Fitting a helical minibinder to a PIN domain

How do you hold on to a surface where oily side chains lie among charges and exposed backbone? A binder has to cover the nonpolar parts while leaving buried polar groups with partners to replace the water they lose. That is the problem posed by our target, a PIN domain-containing protein from Bacteroidota. Every structure and binding change here is a computational prediction, and none has been observed experimentally.

The target: MRFVFDANILMAILIGGRAFHKVILASLDVLTPDFALTELDKYSELIVEKSKLDWPAHRQYAHFIFSKLTVTPRYLVESENVEKAARLIADIDPKDISYLALAIQTDAILITRDKPIVEAARRRGFRRILLYDEFLRLYS

The starting binder: MEEIEDLLELFLNFFKGSKEAKNFKKYFKAWLNNPKASEEDFLEYLKIYFKFMKKFFMGEDDEQ

Co-folded model of the target and the binder:
């Protein structure tokens, strides 16, 4: 079973790094699109500051997290799947298209905190989507 | 091609023995076999990741 995490979830993991998160990433197949890295890069200093770790300690933690994560290049996602994702959620938030398209492409479950995205996708027939709280209840 | 090979070697060494190192090799092969993916597409992926890696993993952008 594969999962797609969005940048918001990855940011929370990088800020609040708990042993539980390490176990999830070590035991589950978690993907994120390369778009997520461009989002995380905007907040790199804030992430480390909020983690309450110095840079060497945070680097060690981040190295572990990303050694277990799959960052998928955008060129591996078929345009057909990008178009499917856009039809499902572009009117809600076009920034989330890349995450949903990757989930479609890889037959994964998209995990997000964005309730409007989850509600719209489900209403429009896409069922491989969970709120983060739902995911934690089911897979932890 | 030389820039791609240099960046790829950096990533393979940094993530040596990990799932992500295997992923980089897989993505390189996938790019070589994808007639619609250009050299620029794979290089852009590596540059995005390298920029992120330098800041988060290597700390080279810190001017503390």

The binder has 64 residues and three helices. Its first helix meets the target near His63, its second runs past Thr70 toward Tyr75, and its third lies across Leu37, Asp41 and Phe66. We compare each variant with the working design, the best so far.

We begin with Ser18 to Ala and Asp41 to Leu, a pair predicted to weaken binding. The binder's Ser18, in a loop, rests on the target's Ser67, and its Asp41, in the third helix, on the target's Tyr75. Both replacements remove polar groups, but the variant has no reliable pose to show which matters.

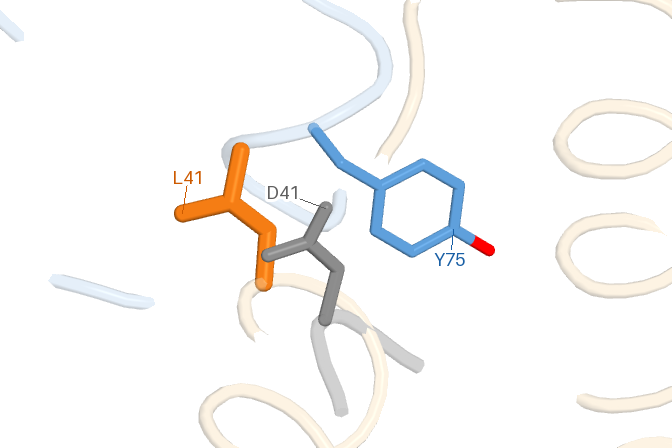
Binder Asp41 to Leu beside target Tyr75, with the old side chain gray, the new one orange and the target blue. These views use one predicted model apiece and draw its polar contacts as dashes; the text goes by what most predictions agree on, which may be fewer bonds.

Next, the third helix takes Phe42 to Lys, Tyr45 to Arg, Phe52 to Tyr and Lys55 to Ala. This variant is less likely to bind, by the model, and its placement is uncertain. Charges replace the rings that cover the target's Tyr75 and Pro73, a hydroxyl is added near its Leu37, and the salt bridge to its Asp41 is given up. Any of these could contribute.

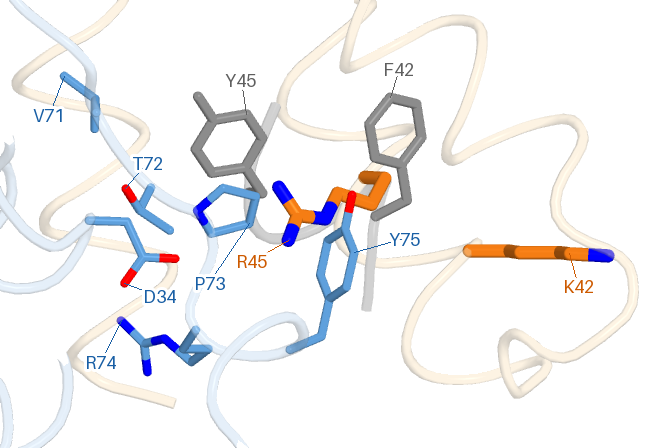
Binder Tyr45 to Arg and Phe42 to Lys, laid onto the earlier pose, near target Val71, Pro73 and Tyr75.

Phe52 to Met with Phe57 to Val, also in the third helix, is predicted to strengthen binding greatly. Met52 keeps the ring's contacts with the target's Leu37, Leu40, Asp41 and Phe66. Val57 still touches target Ala62 but trades Phe66 for His63, while the binder's Phe56 now reaches Phe66. Perhaps a flexible chain and a smaller neighbor let the helix settle more closely. We carry both forward in the working design.

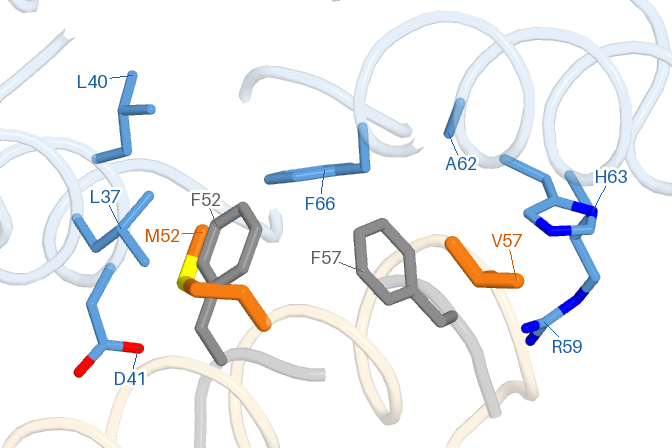
Binder Phe52 to Met and Phe57 to Val among target Leu37, Leu40, Ala62, His63 and Phe66.

Now take Ala37 to Trp, Ile48 to Tyr, Lys55 to Leu and Phe56 to Thr. Together they are predicted to be very harmful, and no dependable pose emerges. Larger rings may crowd the target's Tyr75, beside loop position 37, and its Leu37, beside position 48. Further along the third helix, leucine cannot pair with the target's Asp41, and threonine offers little to cover its Ile47 and Val48.

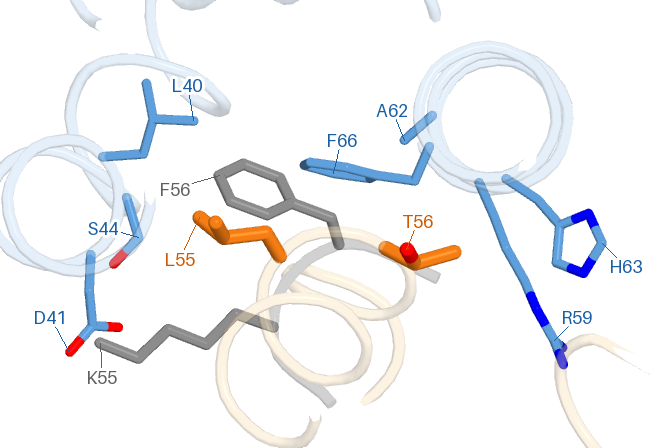
Binder Phe56 to Thr and Lys55 to Leu near target Asp41, Ser44 and Phe66.

With Tyr27 to Ile and Asn34 to Lys, the design is predicted to bind much worse. Tyr27, in the second helix, lies against the target's Pro73 and Leu76, and Asn34, in the following loop, hydrogen-bonds to the backbone of target Tyr75. A branched chain may replace a flat ring poorly, though the model cannot place this variant with confidence.

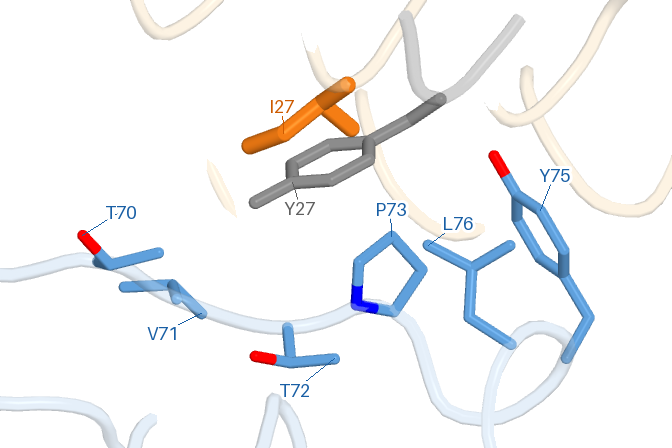
Binder Tyr27 to Ile near target Pro73, Tyr75 and Leu76.

Phe28 to Asn with Tyr45 to Ser is far less likely to bind, by the model. Phe28, in the second helix, only grazes the target, whereas Tyr45 spans target Asp34, Val71 and Pro73 and hydrogen-bonds to the Val71 backbone. The new pose is unresolved, but serine is probably too short for that job, and losing Phe28 could loosen the binder's own core.

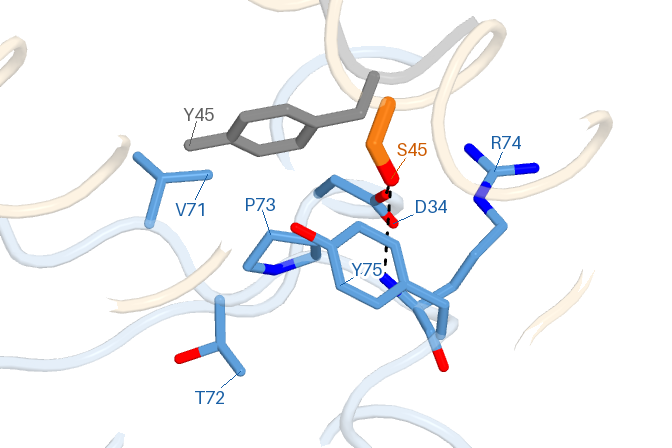
Binder Tyr45 to Ser near target Asp34, Val71 and Pro73.

In the second helix, Glu20 to Tyr and Tyr27 to Phe are predicted to weaken binding. Glu20 touches the target's Ser67, while Tyr20 extends to His63 and Phe66 and adds hydrogen bonds. Phe27 keeps the old contacts and adds target Thr70. Elsewhere, the binder's Met52 leaves Phe66, so the added contacts may come at the expense of the third helix's fit.

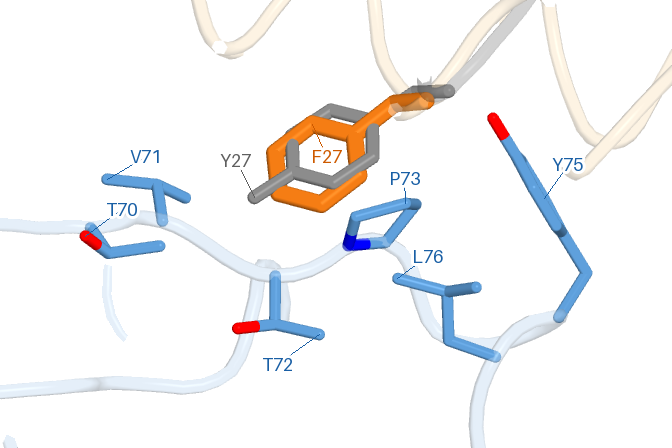
Binder Tyr27 to Phe beside target Thr70, Pro73, Tyr75 and Leu76.

Consider Glu20 to Lys, Tyr27 to Asn, Tyr45 to Phe and Met58 to Phe. The set is predicted to weaken binding sharply and yields no trustworthy pose. It reverses a charge by the target's Ser67, removes the ring against its Leu76, deletes the hydroxyl that probably bonds to its Val71 backbone, and adds bulk at the third helix's end, near its Arg59. We cannot separate these effects.

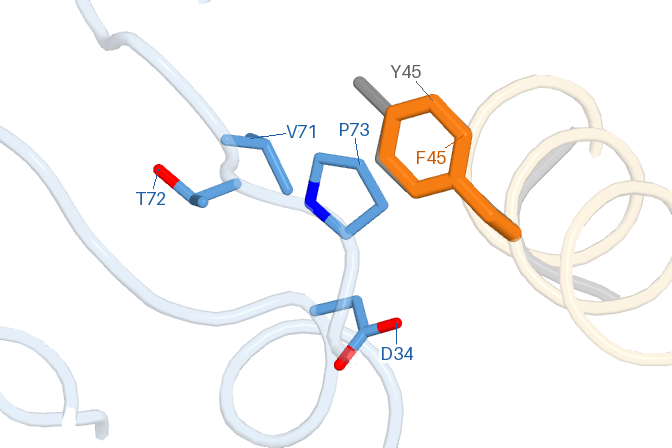
Binder Tyr45 to Phe near target Asp34, Val71 and Pro73.

Glu20 to Leu with Asn34 to Asp is predicted to be harmful. Leucine still touches the target's Ser67, but aspartate loses the hydrogen bond to the Tyr75 backbone, plausibly because it lacks asparagine's donor group. The binder gains contacts with target His63 and Asp29, yet its Ala37 slips off Tyr75 and its Met52 off Phe66.

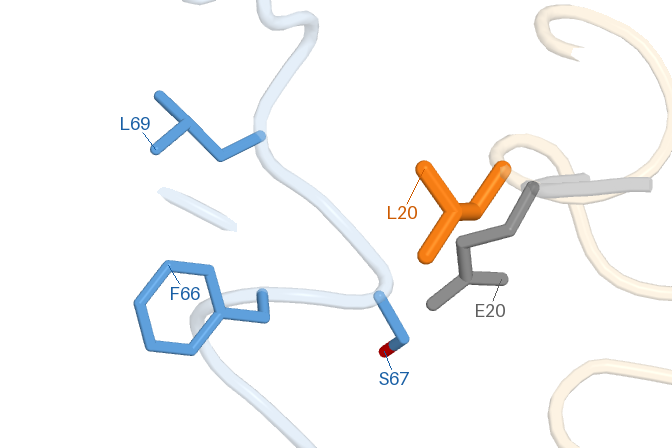
Binder Glu20 to Leu near target Phe66, Ser67 and Leu69.

Combine Asp41 to Arg, Lys55 to Ile, Phe56 to Tyr and, in the tail, Glu60 to Thr, and the design is predicted to bind worse. Arg41 settles on the target's Tyr75, Tyr56 adds a hydrogen bond to its Leu40 backbone, and position 60 stays marginal. Ile55 still touches target Ser44 but loses both the hydrogen bond to it and the salt bridge to target Asp41. That polar loss may outweigh the gains.

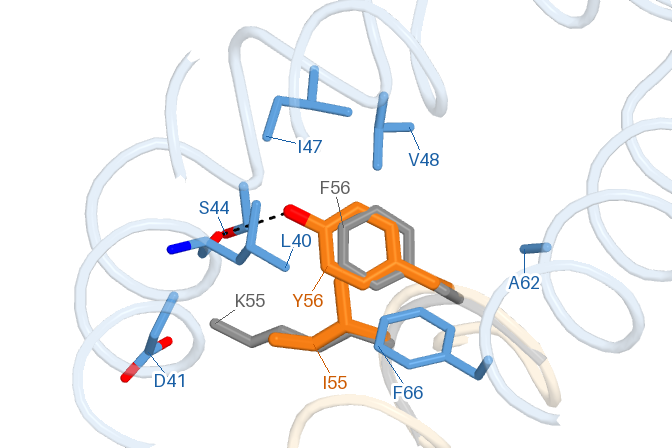
Binder Phe56 to Tyr and Lys55 to Ile among target Leu40, Asp41, Ser44 and Ile47.

Lys19 to Gln and Phe56 to Asp make the design much less likely to bind, by the model. Lys19, in the second helix, hydrogen-bonds to the target's Thr70 and Lys68 backbone, and Phe56 covers its Ile47, Val48 and Phe66. No firm pose survives, but burying a carboxylate against that oily patch would be costly.

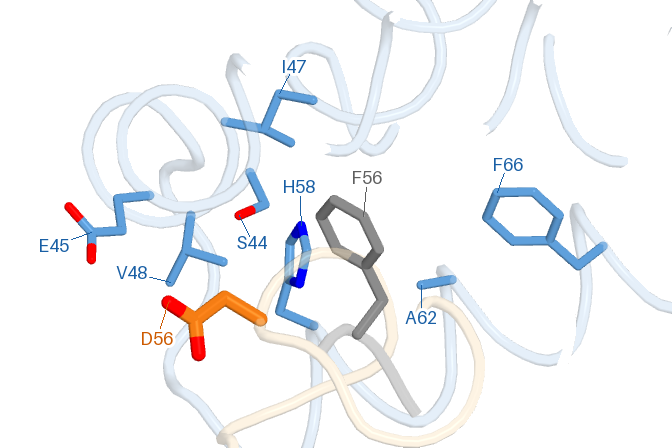
Binder Phe56 to Asp near target Ile47, Val48 and Phe66.

Tyr49 to Trp with Phe56 to Tyr is predicted to bind far worse, with no convincing placement. Tyr49, midway along the third helix, fits against the target's Leu37 and Val71. Since Tyr56 appeared earlier in a variant that kept its pose, suspicion falls on the bulkier tryptophan, although the accompanying substitutions differ.

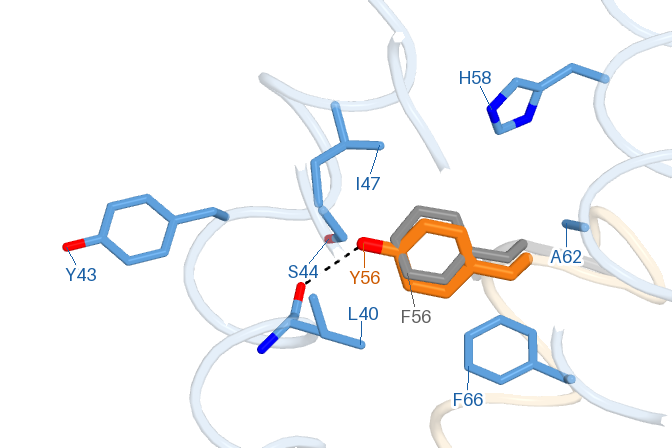
Binder Phe56 to Tyr near target Leu40, Ser44, Ile47 and Phe66.

Then come Tyr27 to Glu, Phe42 to Tyr, Lys54 to Leu and Lys55 to Tyr, predicted to be severely harmful. Lys54 has no steady target partner, and position 42 stays aromatic. The likelier costs are a charge beside the target's Pro73 and Leu76 and the missing salt bridge to its Asp41, though the pose is too uncertain to tell.

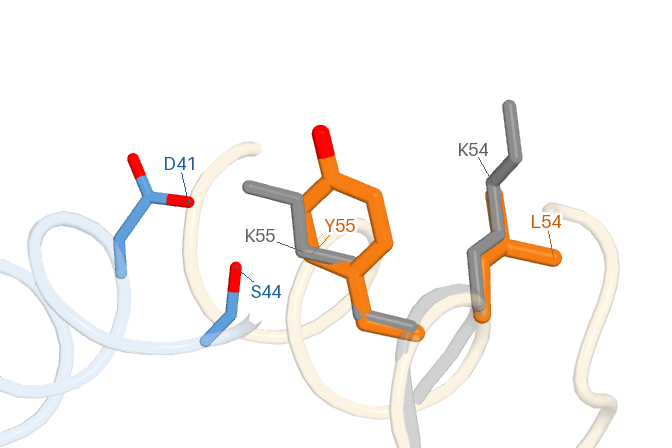
Binder Lys55 to Tyr and Lys54 to Leu near target Asp41 and Ser44.

Phe28 to Leu and Ile48 to Leu are predicted to weaken binding greatly. Position 28 still just brushes the target's Tyr75, and Leu48 keeps target Leu37 and Thr38, losing only Asp41. These contacts do not explain so large a drop, which might reflect packing within the binder.

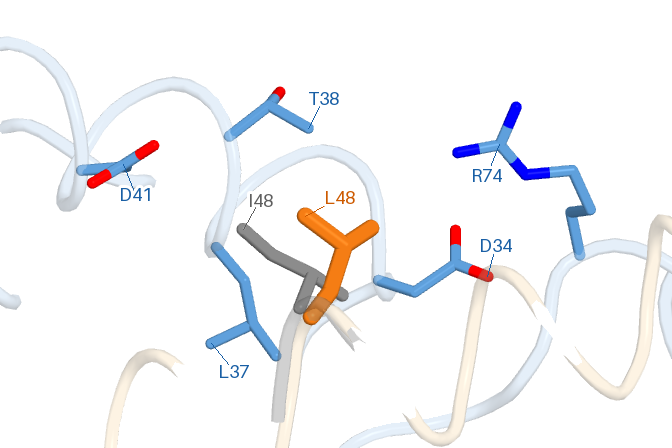
Binder Ile48 to Leu beside target Leu37, Thr38 and Asp41.

Glu9 to Ser, Phe11 to Leu and Phe14 to Ile in the first helix, together with Asp41 to Gln, are predicted to be helpful. None of the first three positions has a steady target contact beforehand. Now Ile14 hydrogen-bonds through backbone to the target's His63, and the binder's Phe15 settles on His63, Phe66 and Ser67. Gln41, neutral and longer than aspartate, rests on target Tyr75, although the binder's Asn34 loses its bond there. The first helix may simply sit better. All four join the working design.

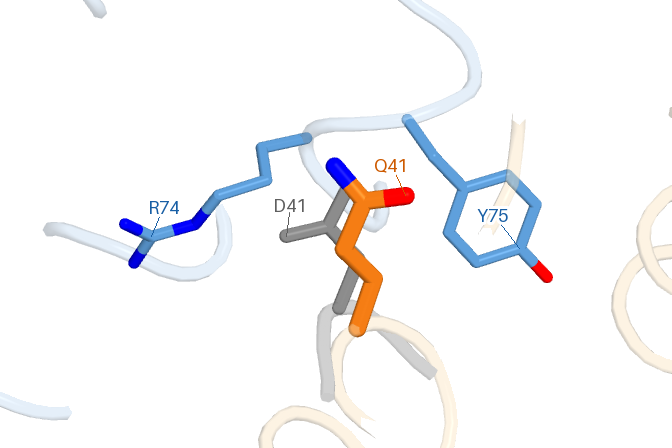
Binder Asp41 to Gln beside target Arg74 and Tyr75.

Glu20 to Ala with Met58 to Leu is more likely to bind, by the model. Glu20, by now hydrogen-bonded to the target's Val71 backbone, gives way to an alanine that touches Ser67 and bonds to it backbone to backbone. Leu58 gives up a backbone hydrogen bond to target Arg59 and hardly meets it. A small residue at 20 may allow a closer approach, which would fit the poorer predictions for variants with tyrosine, lysine or leucine there. We keep both substitutions.

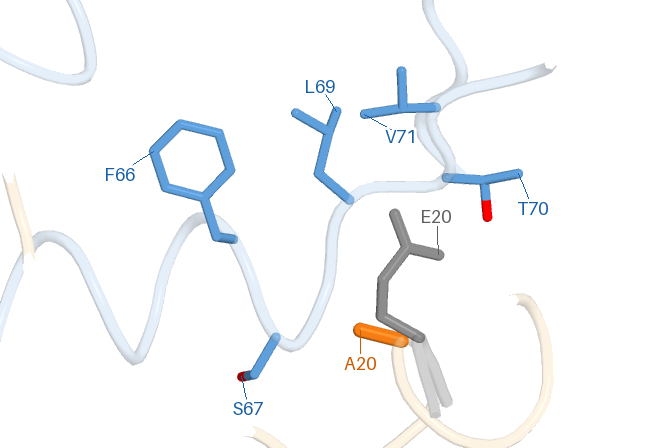
Binder Glu20 to Ala near target Ser67 and Val71.

Phe15 to Tyr and Asn23 to Asp, in the first and second helices, are predicted to bind worse. Tyr15 retains the target's His63, Phe66 and Ser67, and Asp23 keeps the hydrogen bond to its Thr70. The binder's Lys19 gains Thr70, while its Tyr49 loses Phe66. The contacts leave the cause unclear, though an added hydroxyl and charge may be costly to bury.

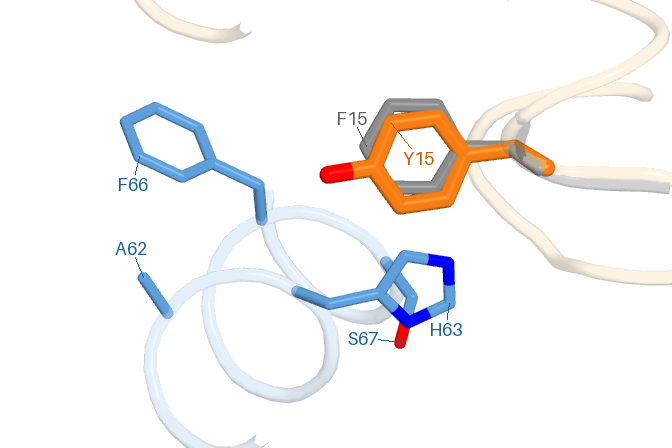
Binder Phe15 to Tyr beside target His63, Phe66 and Ser67.

The best design overall therefore carries Ser9, Leu11, Ile14, Ala20, Gln41, Met52, Val57 and Leu58. It is predicted to bind far better than the start, and the model is confident of its interface.

The final binder: MEEIEDLLSLLLNIFKGSKAAKNFKKYFKAWLNNPKASEEQFLEYLKIYFKMMKKFVLGEDDEQ

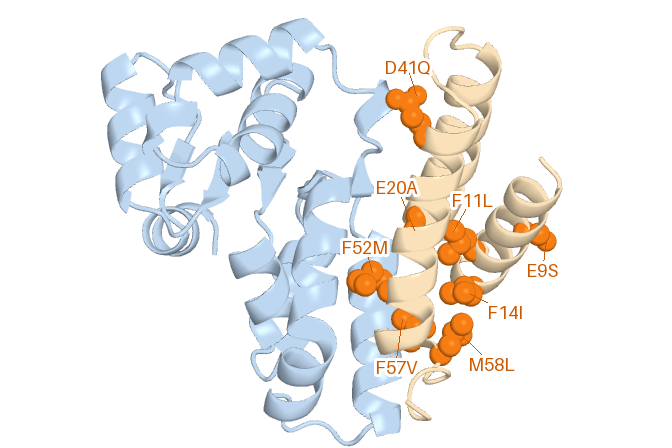
The final complex, with the target pale blue, the binder pale orange and side chains that differ from the start as orange spheres.

So what does this target want? Because the substitutions came in groups, the lessons for single positions remain inferences. The predictions favor closely fitted nonpolar side chains over the target's Leu37, Ile47, Ala62 and Phe66: on the binder, Ile48, Tyr49, flexible Met52, aromatic Phe56 and compact Val57. They favor rings at binder positions 27, 42 and 45 around the target's Pro73 and Tyr75, with Tyr45 bonding to the Val71 backbone and neutral Gln41 alongside. Near the target's His63 and Ser67, they favor Phe15 and a small residue at 20.

Around that packing, the predictions favor keeping the polar partners: binder Lys51 and Lys55 for target Asp41, Lys19 for Asp29, and Asn23 for Thr70. They argue against replacing interface rings with charged or small polar residues, adding bulk at 20, 48 or 49, and disturbing Phe28, even though it scarcely touches the target.